Biochemist: The target is a bacterial DUF2249 domain-containing protein: MQLIPENAQKVDVEGATVDFYKFEKDGITYYAFDTSRCGPPEPMVNAMAGLKLITAPNVKLIMINHKMPMGLLNKIEENYDIEKEELPDGRVKLVFSYRPGKSEEANLNDSSCHG

The starting nanobody, numbered sequentially along its chain, is: EVQLVESGGGLVQPGGSLRLSCAASGFKGGWYVLGWFRQAPGQEREFVALILTGAGVTDYSDSARGRFTISRDNAKNTVYLQMNSLKPEDTGVYFCAAIQIVAGTGGQLYVYWGQGTQVTVSS

Structural biologist: Every structure and effect here comes from computer prediction rather than measurement.

Biochemist: The binder's Gly30, in CDR1, grazes target Cys113 and His114. Is the G30S mutant better, worse or equivalent?

Structural biologist: Equivalent, as predicted. Serine only brushes target Ser111, Ser112 and Cys113, probably too lightly to matter. The parent sequence stays unchanged.

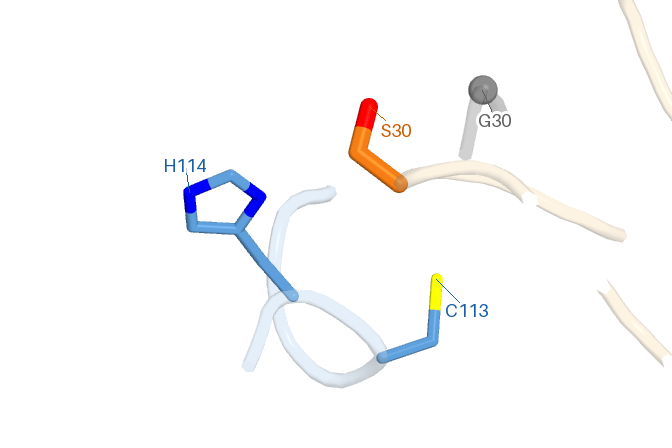
G30S beside target Cys113 and His114, with the old side chain gray, the new one orange and target residues blue. These views use one predicted model apiece and draw its polar contacts as dashes; a bond that most other predictions lack is treated as absent in the text.

Biochemist: In CDR2, Thr53 skims target Asp110, Ser112 and Cys113, while CDR3's Ile101 rests on target Val45. True or false: T53P with I101V favors binding.

Structural biologist: True, by prediction, and both enter the parent sequence. Pro53 settles against target Asp110, and Val101 meets target Gly15 and Val45. Binder Asp59 also gains a salt bridge to target Lys67. Proline may stiffen the loop, but neither substitution can be credited alone.

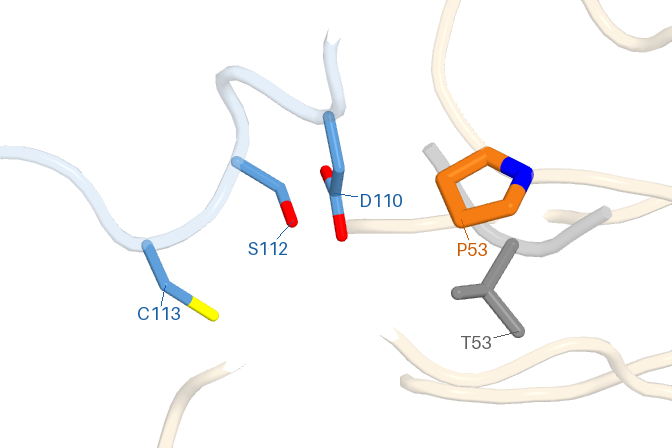
T53P with target Asp110, Ser112 and Cys113.

Biochemist: CDR2's Gly56 lightly touches target Lys75. Which way does G56S shift affinity?

Structural biologist: Sharply downward, the predictions say, so glycine stays. The mutant cannot be placed reliably on the target. Perhaps the loop needs a backbone shape that glycine adopts most easily.

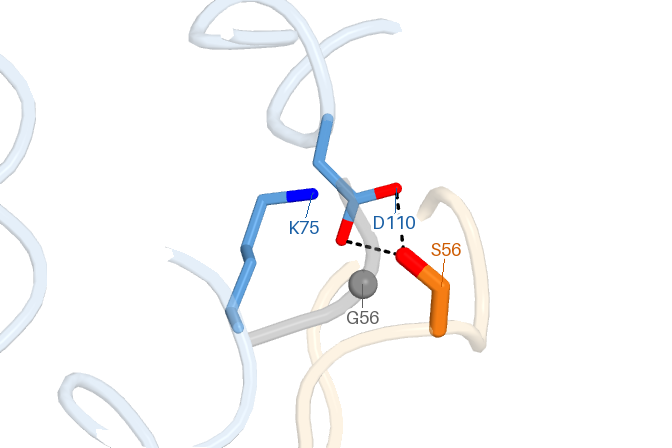
G56S with target Lys75 and Asp110.

Biochemist: CDR3's Gly107 brushes target Ala16 and Thr17. Where does G107A belong: stronger binder, weaker binder or no change?

Structural biologist: Stronger, as modelled, and it is kept. Alanine nestles against target Gly15 and forms a backbone hydrogen bond with target Ala16, while binder Gly104 forms one with Gly15. The methyl group may steady CDR3 along this target loop.

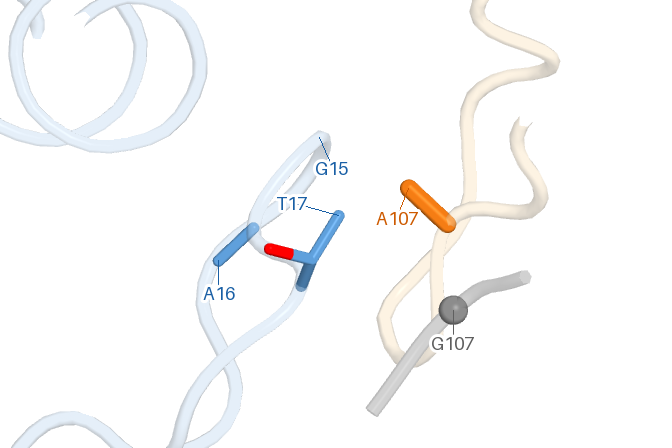
G107A with target Gly15, Ala16 and Thr17.

Biochemist: Binder Gly30 now has no consistent target contact. Tighter or looser binding after G30S in this parent sequence?

Structural biologist: Looser is the prediction, so it is dropped. Serine grazes target Asp110 and Ser111, and binder Gly104 loses its bond to target Gly15. The contacts offer no clear cause, but the effect apparently depends on the surrounding sequence.

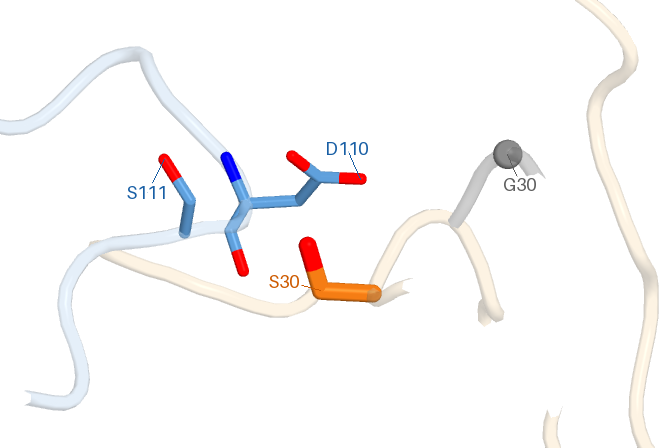
G30S near target Asp110 and Ser111, with the old binder laid onto the new pose.

Biochemist: CDR2's Gly54 skims target Asn107 and Asp110, and CDR3's Ala103 skims target Glu14. With G54I and A103P, is binding tightened or loosened?

Structural biologist: Seemingly neither, in the model, and the pair is left behind. Ile54 lies against target Met48, Leu108 and Asp110, while Pro103 hardly engages Glu14. Binder Ala55 loses its backbone hydrogen bond with target Asn107, possibly offsetting the added packing.

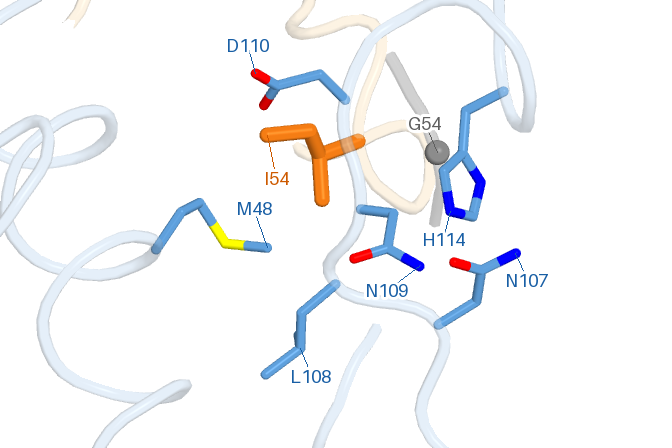
G54I with target Met48, Asn107, Leu108 and Asp110.

Biochemist: CDR3's Thr105 leans on target Asp12. Does T105D make a better, worse or equivalent binder?

Structural biologist: A far worse one is predicted, so threonine remains. Aspartate still meets Asp12, putting two negative charges together. Repulsion probably disturbs the loop, since binder Gly104 and Ala107 both lose contacts with target Gly15.

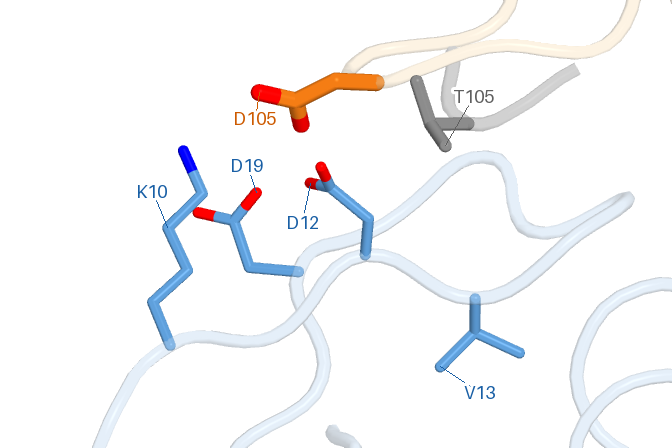
T105D with target Lys10, Asp12, Val13 and Asp19.

Biochemist: CDR2's Ala55 shares a backbone hydrogen bond with target Asn107. True or false: A55L favors binding.

Structural biologist: True, as computed, and it joins the parent sequence. Leucine makes glancing contacts with target Met48, Lys75, Ile76, Asn107 and Leu108. It may cover this partly hydrophobic patch better, though such light contacts leave that uncertain.

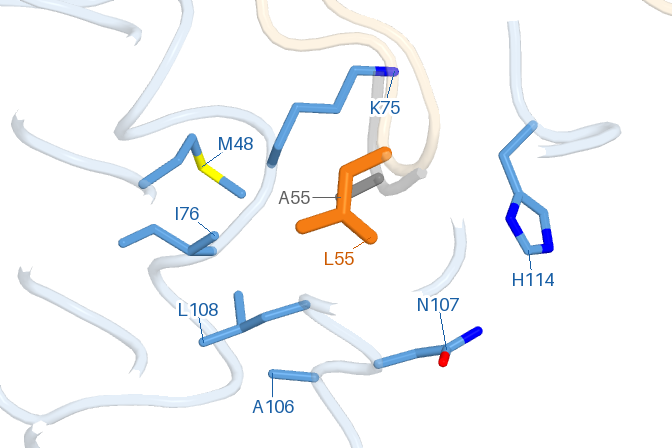
A55L with target Met48, Lys75, Ile76, Asn107 and Leu108.

Biochemist: Binder Leu55 borders that patch, and CDR3's Leu109 rests on target Thr17 and Pro41. Which way does affinity move with L55Y and L109F?

Structural biologist: A steep drop is expected, so both leucines stay. Tyr55 presses into the patch and hydrogen-bonds to target Asn79 and the Lys75 backbone, while Phe109 adds target Glu42. However, binder Ala107 loses its hold on target Gly15 and Ala16. Either ring, or both, might push CDR3 out of place.

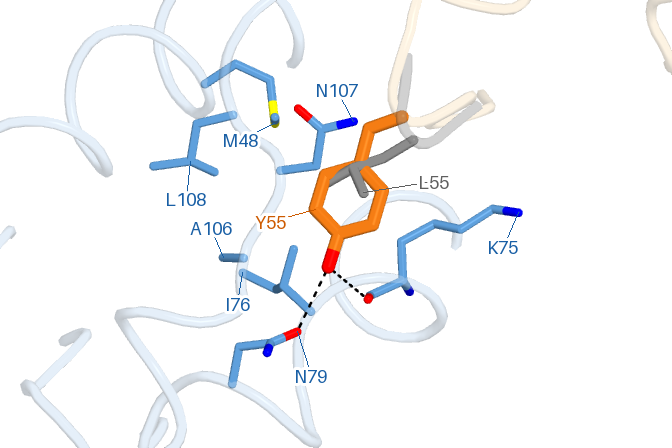
L55Y with target Met48, Lys75, Ile76, Asn79, Asn107 and Leu108.

Biochemist: CDR2's Val57 sits against target Met44, Leu72 and Lys75. Would you class V57L as stronger, weaker or unchanged?

Structural biologist: Much weaker, by prediction, and valine is retained. Leucine trades target Met44 for Met48, and binder Tyr60 loses its backbone hydrogen bond to target Lys67. The longer side chain probably fits poorly against these target helices.

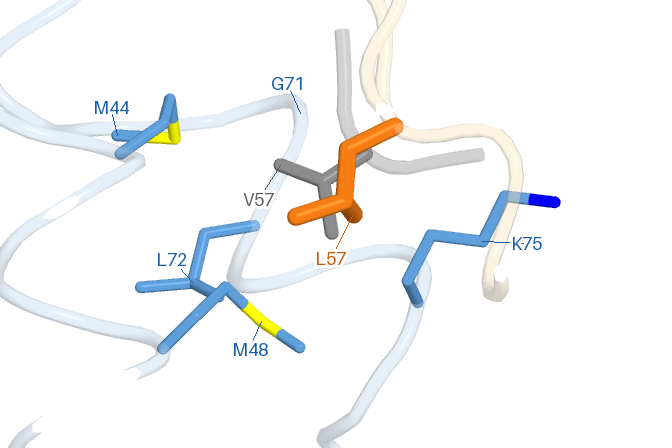
V57L with target Met44, Met48, Leu72 and Lys75.

Biochemist: CDR3's Ile99 contacts target Pro41. Tighter or looser after I99P?

Structural biologist: Far looser, as modelled, so isoleucine stays. No dependable bound arrangement emerges. Proline removes a branched hydrophobic side chain and a backbone hydrogen-bond donor, which could spoil both the packing and the base of CDR3.

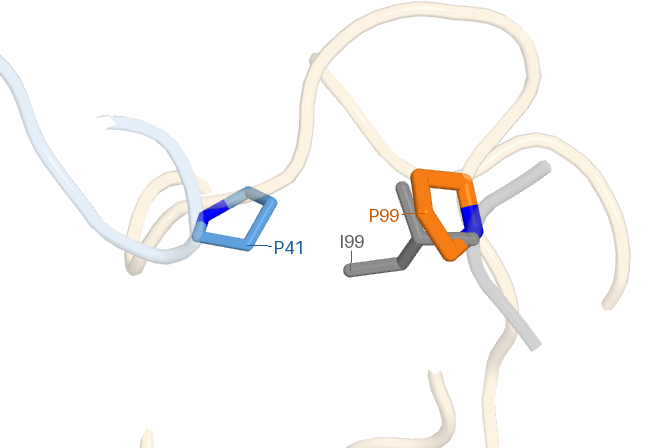
I99P near target Pro41, with the mutant laid onto the earlier design's pose.

Biochemist: CDR1's Trp31 lies on target Val45, and CDR2's Gly54 grazes target Asp110, Ser111 and Ser112. Do W31T and G54D together tighten or loosen binding?

Structural biologist: They loosen it, by the look of the prediction, and neither is kept. Thr31 has no lasting target contact, while Asp54 forms a salt bridge with target Lys52 and meets target Leu108 and Asn109. Losing the aromatic ring may outweigh those gains, but the two effects cannot be separated.

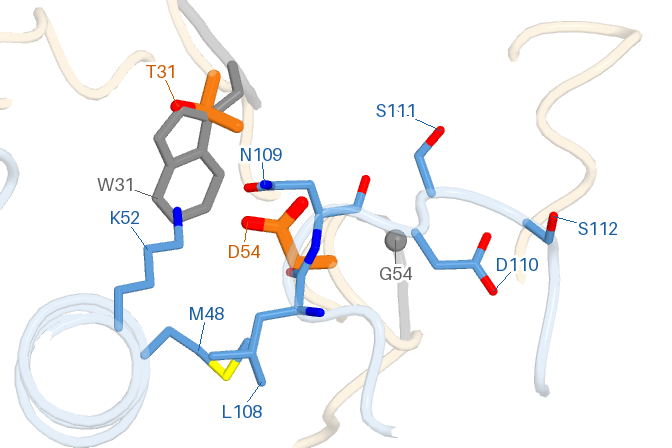
G54D and W31T with target Met48, Lys52, Leu108, Asn109 and Asp110.

Biochemist: CDR3's Gly106 just reaches target Ala16. How does G106H rate: better, worse or equivalent?

Structural biologist: Better, as computed, and it enters the parent sequence. Histidine brushes target Asp12, Ala16 and Asp19. These faint contacts explain little, though replacing glycine may restrain the loop.

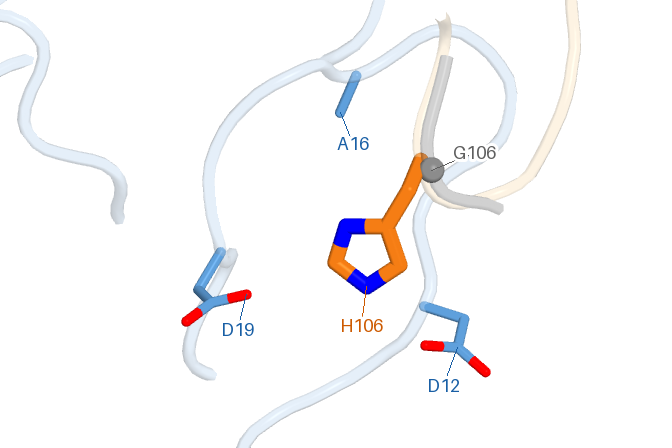
G106H with target Asp12, Ala16 and Asp19.

Biochemist: Binder Ala107 fits against target Gly15 and bonds to the backbone of target Ala16. True or false: A107I favors binding.

Structural biologist: False; it is predicted to disfavor binding strongly, so alanine remains. Isoleucine rests on target Ala16 and Thr17 without that bond, and binder Gly104 loses its hydrogen bonds to target Glu14 and Gly15. There seems to be room for a methyl group, but not a bulky branch.

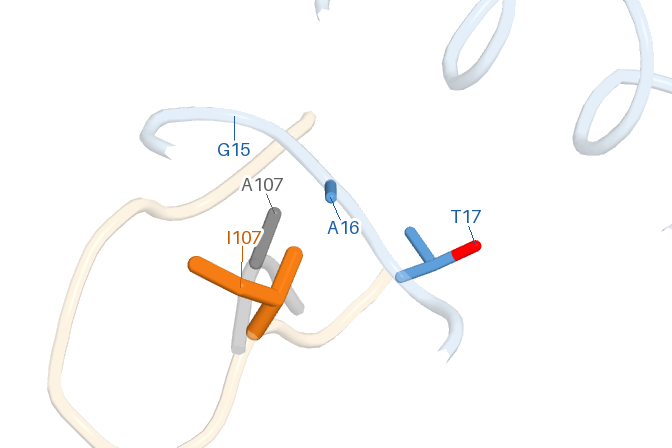
A107I with target Gly15, Ala16 and Thr17.

Biochemist: Binder His106 skims target Asp12, Ala16 and Asp19. In which direction does H106L shift affinity?

Structural biologist: Neither; predicted affinity is about the same, and histidine stays. Leucine lies against target Thr17 and Val18, perhaps compensating as binder Gly104 loses its hydrogen bonds and binder Thr105 its packing with target Asp12. Histidine's particular chemistry appears dispensable.

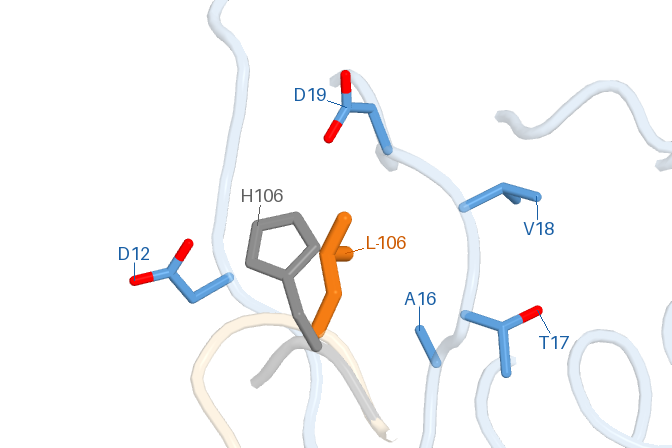
H106L with target Asp12, Ala16, Thr17, Val18 and Asp19.

Biochemist: Binder Gly56 still grazes target Lys75. Does G56R count as stronger, weaker or no change?

Structural biologist: Weaker, in the predictions, so it is set aside. Arginine also only grazes Lys75, and binder Pro53 loses its packing with target Ser111. Charge repulsion could contribute, but uncharged serine also hurts here, making the loss of glycine the likelier cause.

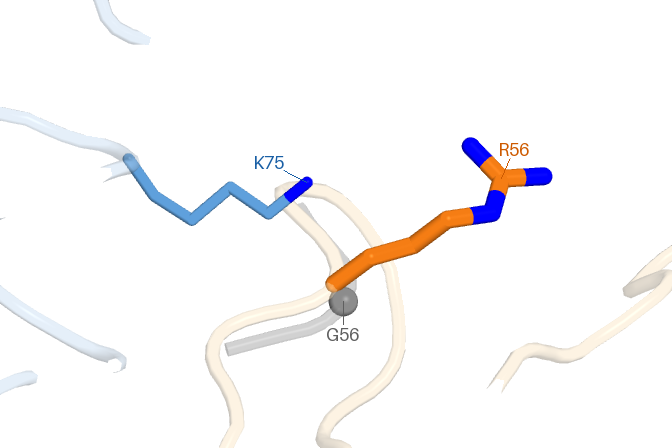
G56R with target Lys75.

Biochemist: Which design comes out best overall?

Structural biologist: The one carrying T53P, A55L, I101V, G106H and G107A, with a confidently modelled interface and far better predicted binding than the start: EVQLVESGGGLVQPGGSLRLSCAASGFKGGWYVLGWFRQAPGQEREFVALILPGLGVTDYSDSARGRFTISRDNAKNTVYLQMNSLKPEDTGVYFCAAIQVVAGTHAQLYVYWGQGTQVTVSS

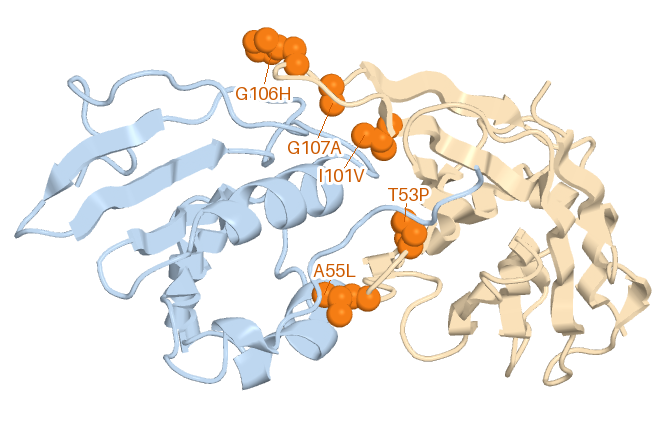
The whole final complex, target pale blue and binder pale orange, with side chains that differ from the start as orange spheres.

Biochemist: What does this target want from a binder?

Structural biologist: The predictions favor closely fitted hydrophobic side chains. Binder Val33, Phe47, Leu50, Ile99 and Leu109 surround target Pro40 and Pro41. Binder Leu52 and Val57 cover target Met44, and binder Trp31 and Val101 cover target Val45. The binder's Pro53 and Leu55 meet the target loop from Asn107 to Ser111, while its Asp59 pairs with target Lys67.

Along the target loop from Asp12 to Thr17, they favor backbone hydrogen bonding from CDR3, with a small alanine at binder position 107, uncharged threonine at 105, and histidine or leucine over glycine at 106. They disfavor a negative charge facing target Asp12, replacing binder Gly56, proline at 99, and extra bulk at 57 or 107. The same goes for aromatic rings at 55 and 109 together, or W31T paired with G54D, even though both pairs make new contacts.